Q: What surface does this minibinder cover on ribonuclease VapC from Actinomycetota?

Target: MIVVDASAIANMLVYADGRGRKARAIMGRDTEWAAPEHWKAEVFSVLRGLVLGGKLTHDHGAGALSRIPRLGVDHVSLDPLLPRMWQLRSAVSGYHAAYVALAEARDLTLVTADARLARAAARYCRIELAS

Starting binder: SSERFKGMTQKQRAEKKKQIIKEFKKAYKLFKKDFGGIKESNEDYDYLKENAKEADANYKKIDKIDDLDKLHKILREMQFLLVEAELSLFQQNS

Folding the sequences together gives this model.
Amino acid sequence: MIVVDASAIANMLVYADGRGRKARAIMGRDTEWAAPEHWKAEVFSVLRGLVLGGKLTHDHGAGALSRIPRLGVDHVSLDPLLPRMWQLRSAVSGYHAAYVALAEARDLTLVTADARLARAAARYCRIELAS
Amino acid sequence: SSERFKGMTQKQRAEKKKQIIKEFKKAYKLFKKDFGGIKESNEDYDYLKENAKEADANYKKIDKIDDLDKLHKILREMQFLLVEAELSLFQQNS
Repeated sequence: MIVVDASAIANMLVYADGRGRKARAIMGRDTEWAAPEHWKAEVFSVLRGLVLGGKLTHDHGAGALSRIPRLGVDHVSLDPLLPRMWQLRSAVSGYHAAYVALAEARDLTLVTADARLARAAARYCRIELAS
Repeated sequence: SSERFKGMTQKQRAEKKKQIIKEFKKAYKLFKKDFGGIKESNEDYDYLKENAKEADANYKKIDKIDDLDKLHKILREMQFLLVEAELSLFQQNS
């Protein structure tokens, strides 16, 4: 089982190039995926930003969005993670703290396409950079 | 590791098997439709055609597979192949 963040999921869904191929290759090594319960809203936000920023067409974004419910990611409640997320608040930003706290609590590798998160989180859990 | 299915009853395992097979068959049919739209001149055609052979083989045998970990892996491979076909078709038609 691996923890997958929104950047890795988004890259897997939307890029035909090396960004997408690398995300799919790494995520395919372990087919059991976990994420904090808000992960769908984060992937939605990434897709929205790419569409409104002109990086994807509306149809491309809608196609990617339609696949999110079928990915079968095991979502985890934030409630048990909140104390550790608070301790991490200076080292890891915003929603990223939930992914790090989950990976740490379950002794799982965190897969991310965000190099800044990968660097910030490396002292807390195992990291696989998918970019 | 089979941690995803750990602690399931025999009834729960049977229900999970049916769910995985249903999702695989749905993804397979969507893949075949999308691949049918891929031109032979598409740079991804040979890659998608080669992976389609394994998908076709799995489609023929999936109802006979009882191992939930194997079924889940087959479903994930099919989901990735469908994503790749949809992206390739989108780029072809853009």

A: It covers a hydrophobic patch around target M12, L13, W33 and L71, bordered by basic R24, R67 and R70 and acidic E32 and D74. The binder's third helix supplies most contacts. All structures and outcomes here are computed predictions, not measurements.

Q: What does L87→F do in that helix?

A: L87 rests against target V14, A16 and H60. The predicted effect is strongly positive, and this mutant becomes the working design. The binder shifts, setting F87 against target L13, Y15, A16 and R24, where the broad ring probably fits better. Like-charge pairings with target R70 and E32 also disappear.

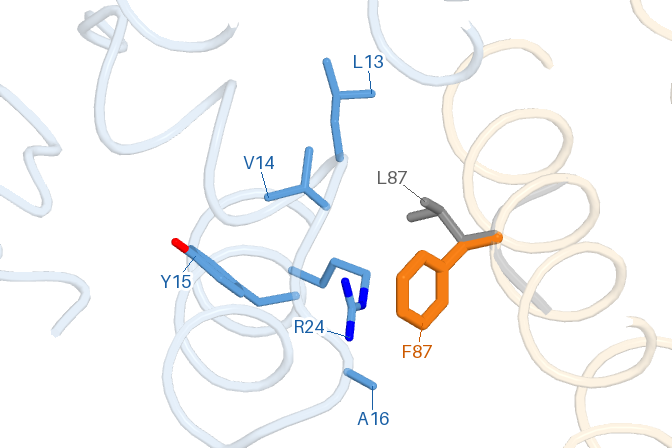
L87→F near target L13, Y15, A16 and R24, with the old binder overlaid on the new pose (old side chain gray, new orange, target blue). Each close-up shows one of several predicted models, with close polar atoms joined by dashes; the text counts only contacts that most of the models share.

Q: And V83→I, a turn earlier?

A: V83 touches target L71. The change has a negative predicted effect. Isoleucine also reaches target M12 and W33, but binder H72 loses its hydrogen bond to target E32. Extra bulk may disturb the helix's seating.

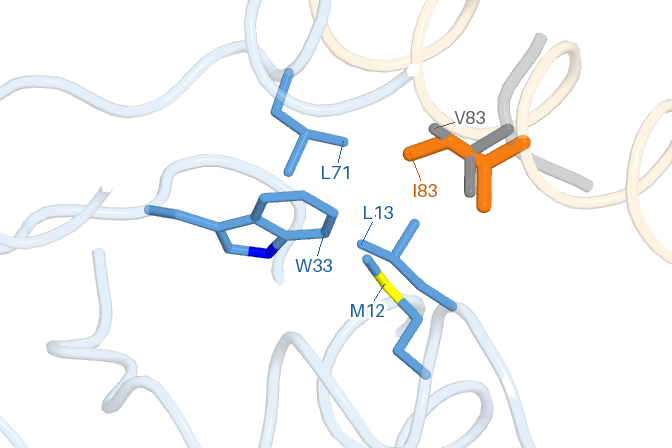
V83→I among target M12, L13, W33 and L71.

Q: What about S1→N + H72→K?

A: Terminal S1 grazes target E32, while H72, in helix 3, hydrogen-bonds to E32 and D74. The predicted effect is negative. N1 makes no lasting contact. K72 pairs with E32, but the binder moves and its R4 loses salt bridges to E32 and D74, possibly a poor trade.

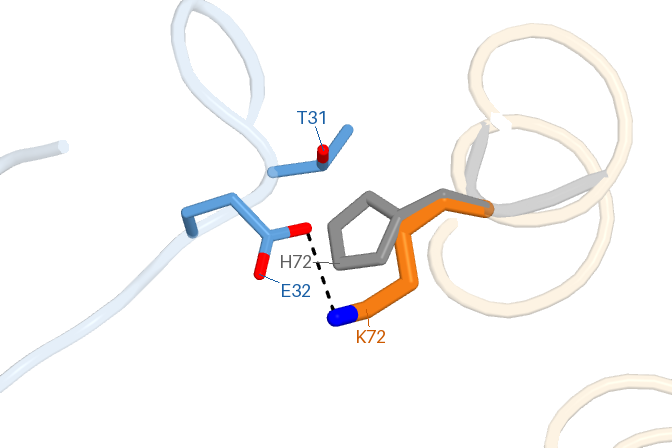
H72→K beside target T31 and E32, with the old binder overlaid on the new pose.

Q: How does F80→L + F87→Y fare?

A: In helix 3, F80 lies against target R24, G28, T31 and W33, and F87 against L13, Y15, A16 and R24. The predicted effect is strongly negative. No reliable binding arrangement emerges, and this pair alone cannot show which change is responsible.

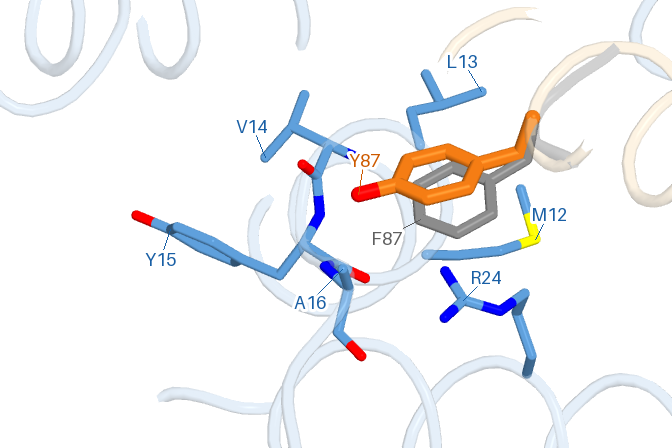
F87→Y overlaid on the earlier pose, near target L13, Y15, A16 and R24.

Q: What happens with L30→M + K73→E?

A: L30, in helix 1, brushes target R70, and K73, in helix 3, brushes E32. Together the changes have a large negative predicted effect. M30 settles against R70, E73 has no stable partner, and binder R76 stops packing against target T31. Repulsion between E73 and target E32 may contribute.

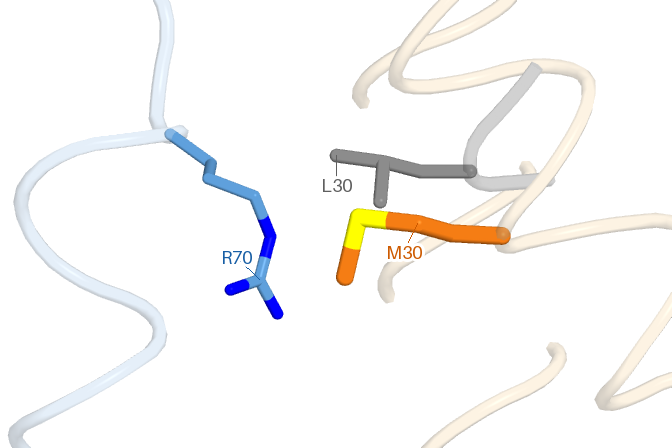
L30→M beside target R70.

Q: And L82→S?

A: L82, in helix 3, only skims target R70. Here the predicted effect is positive, so S82 joins the working design. Serine also just skims R70, which trades a salt bridge with binder E86 for one with D34. Binder E77 and V83 gain contact with target T31 and R67, respectively. The smaller residue may let its neighbors settle.

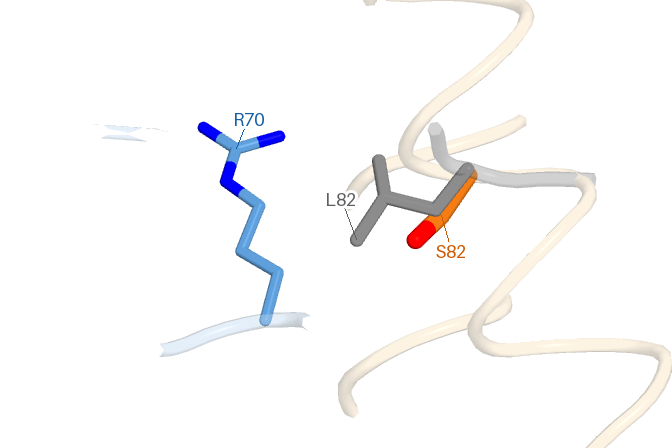
L82→S beside target R70.

Q: What does F80→L do alone?

A: F80 nestles among target M12, R24, G28, T31 and W33. The predicted effect is strongly negative, leaving the binder's placement uncertain. Leucine is hydrophobic too, so the ring's size and flatness probably matter.

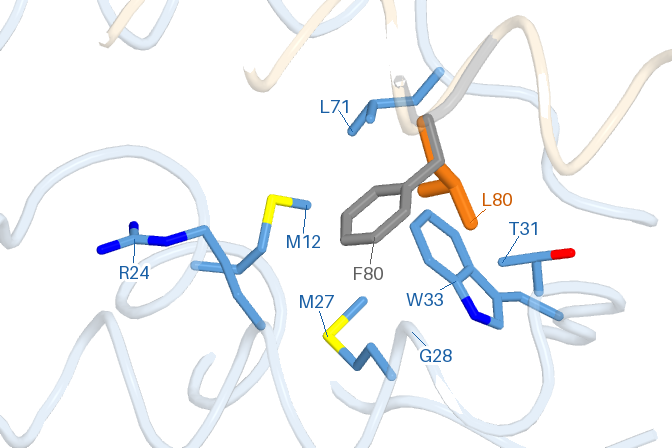
F80→L overlaid on the earlier pose, near target M12, R24, G28, T31 and W33.

Q: And F87→E?

A: F87 now covers target V14, Y15, A16, R24 and R67. A large negative effect is predicted, with no dependable pose. Despite the nearby arginines, a carboxylate seems a poor substitute for a ring against this largely nonpolar loop.

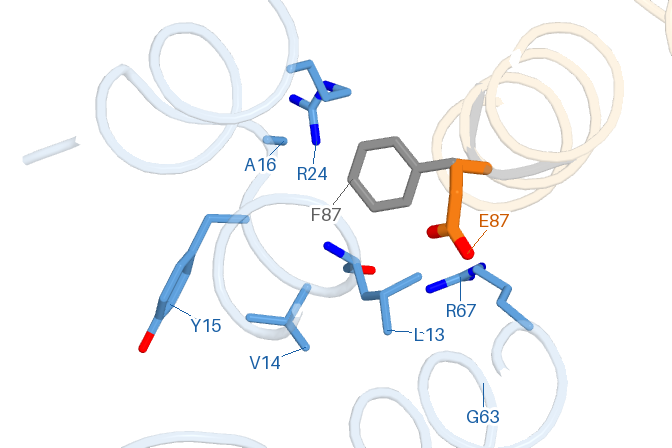
F87→E overlaid on the earlier pose, near target V14, Y15, A16, R24 and R67.

Q: What about D34→L + E84→Q?

A: D34, in helix 1, forms a salt bridge with target R70, while E84, in helix 3, grazes R24. The predicted effect comes out negative. Q84 still grazes R24, L34 has no regular partner, and binder E86 switches its salt bridge from target R67 to R70. Removing acids may leave this basic edge less well matched.

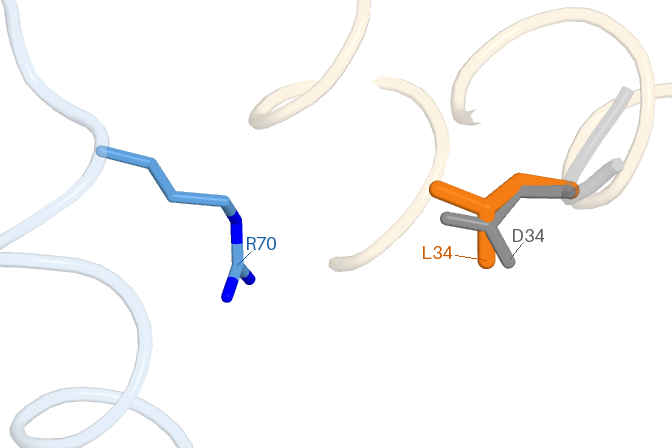
D34→L beside target R70.

Q: How does V83→W fare?

A: V83 sits against target R67, R70 and L71. This mutant's predicted effect is negative. Tryptophan reaches target M12, L13, R24 and R67, and new polar contacts form elsewhere, but binder D34 and H72 lose their links to target R70 and E32. As with isoleucine, added bulk seems to unsettle other contacts.

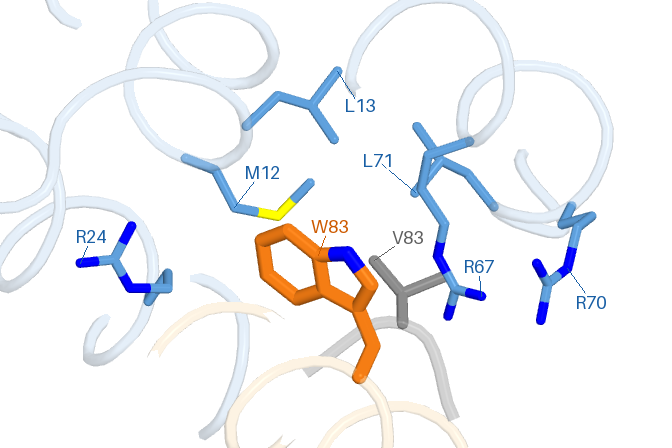
V83→W among target M12, L13, R24, R67, R70 and L71.

Q: And F80→K?

A: F80 fills the space by target M12, R24, G28, T31 and W33. The effect is predicted to be strongly negative. Lysine keeps G28, T31 and W33 but loses M12 and R24, and binder F87 also leaves R24. A flexible, charged chain probably fills this site poorly.

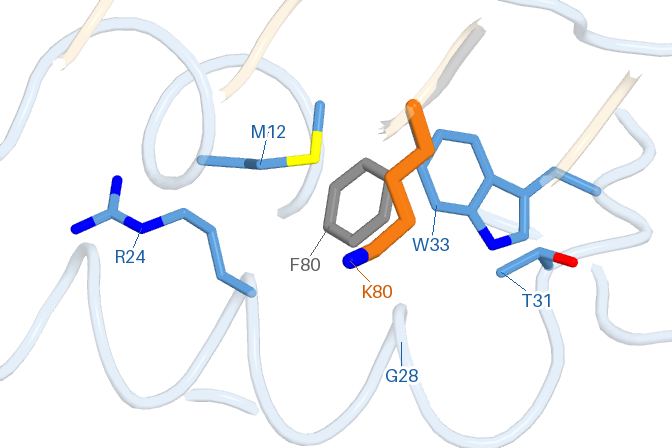
F80→K among target M12, R24, G28, T31 and W33.

Q: What about F80→T?

A: It replaces the same ring beside target M12 and W33. The predicted effect is again strongly negative, and the binder cannot be placed reliably. Threonine is probably too short and polar to span the patch.

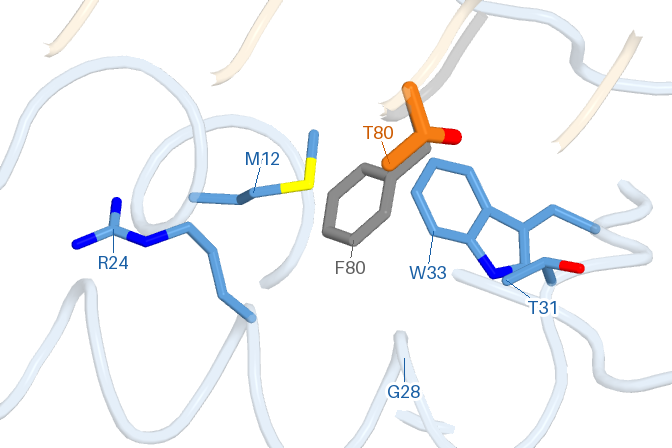
F80→T with target M12, R24, G28, T31 and W33.

Q: What does Q79→F do next door?

A: Q79 lightly touches target R70 and G72. The change brings a large negative predicted effect. There is no trustworthy pose to explain it, though a rigid ring might crowd the target backbone there.

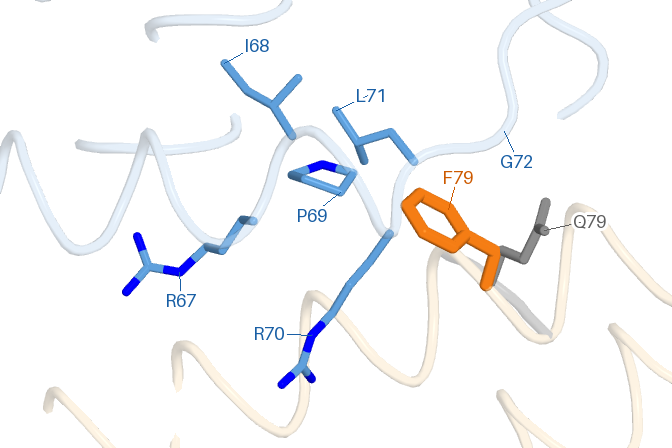
Q79→F overlaid on the earlier pose, near target R70, L71 and G72.

Q: And R4→K + E77→R?

A: R4, in the N-terminal loop, forms salt bridges with target E32 and D74, while E77, in helix 3, leans on T31. The predicted effect is positive, and both changes enter the working design. K4 keeps only the D74 bridge. R77 hydrogen-bonds to the backbone of target G28 and makes a backbone hydrogen bond with T31. These bonds may help, but neither change is assessed alone.

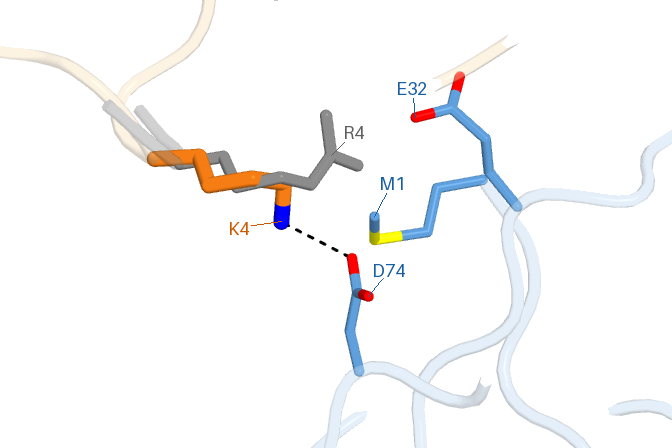
R4→K near target M1, E32 and D74.

Q: What happens with E43→L?

A: E43 sits in a binder loop without persistent target contact. The predicted effect is about neutral, so E43 stays. Leucine finds no partner either, which probably explains the indifference.

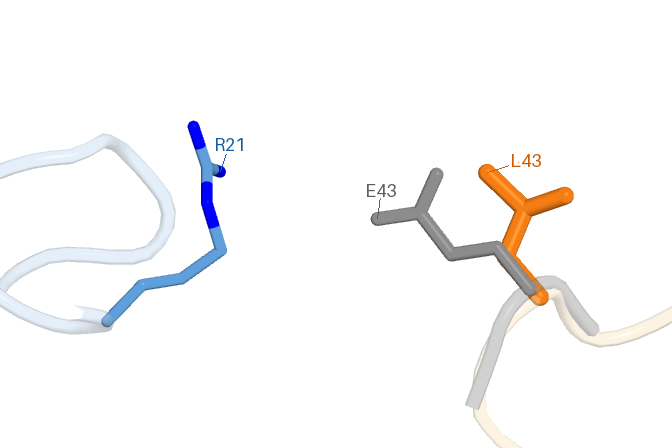
E43→L with target R21.

Q: How about K73→R + Q79→T?

A: K73 now rests on target E32, and Q79 skims R70 and G72. For this pair the predicted effect is negative. R73 stays on E32 and T79 meets target L71. Binder S82 gains a hydrogen bond to target R70, but binder L30 and D34 let go of it, and H72 loses its bond to target D74. Those losses may outweigh the gains.

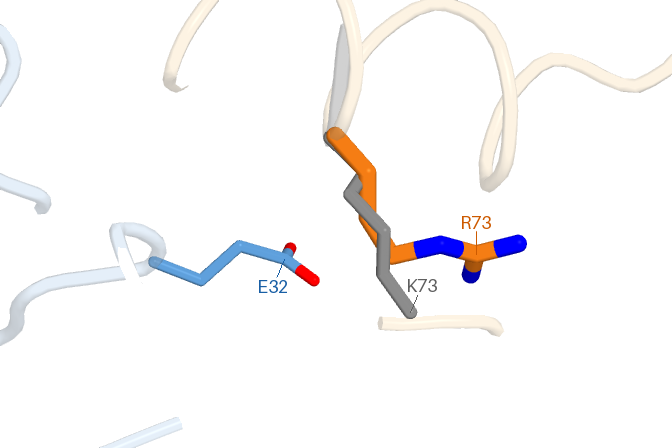
K73→R beside target E32.

Q: And H72→I + F90→D?

A: H72 hydrogen-bonds to target D74, while F90, late in helix 3, lies against target H60. A negative effect is predicted. I72 has no stable contact, D90 pairs with target R67, and target R70 exchanges binder L30 and D34 for bonds to S82 and E86. The new pairings apparently do not repay what is lost.

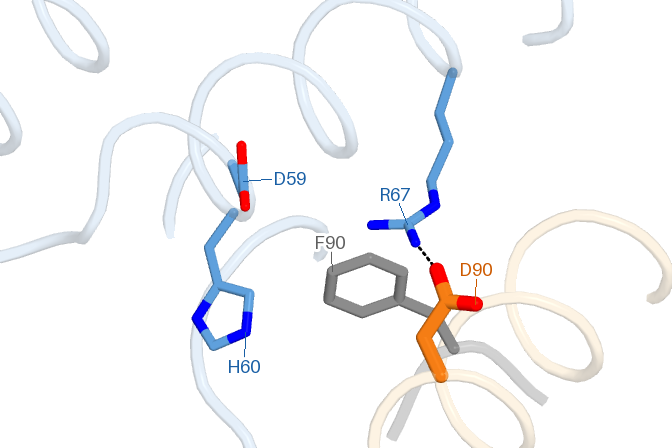
F90→D near target D59, H60 and R67.

Q: Which design ranks best overall?

A: The one carrying R4→K + E77→R + L82→S + L87→F. Its predicted effect relative to the start is strongly positive, and its interface is modelled with confidence.

Final binder: SSEKFKGMTQKQRAEKKKQIIKEFKKAYKLFKKDFGGIKESNEDYDYLKENAKEADANYKKIDKIDDLDKLHKILRRMQFLSVEAEFSLFQQNS

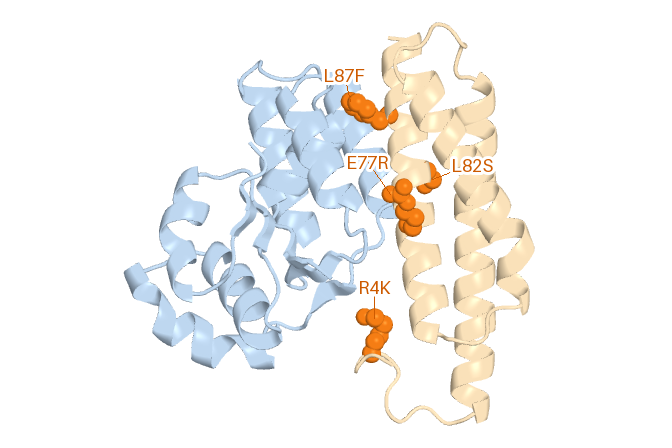
The final complex, with the target pale blue, the binder pale orange and side chains that differ from the start as orange spheres.

Q: What does this target want from a binder?

A: The predictions favor a helix carrying phenylalanine at binder position 80, against target M12 and W33, and at 87, against the loop around target Y15 and A16. Between them, they prefer compact valine at 83, and serine over leucine at 82.

Around that core, the favored design matches charges: binder D34 and E86 meet target R70 and R67, while binder K4, H72, K73 and R76 face target E32 and D74. Binder R77 bonds to the target backbone, and F90 covers target H60. These outer preferences are less certain, resting on paired changes or modelled contacts alone.

The predictions argue against smaller or charged replacements at 80, an acid at 87, and extra bulk at 79 or 83. More tentatively, they disfavor placing an acid beside target E32 or removing those that face the target's arginines.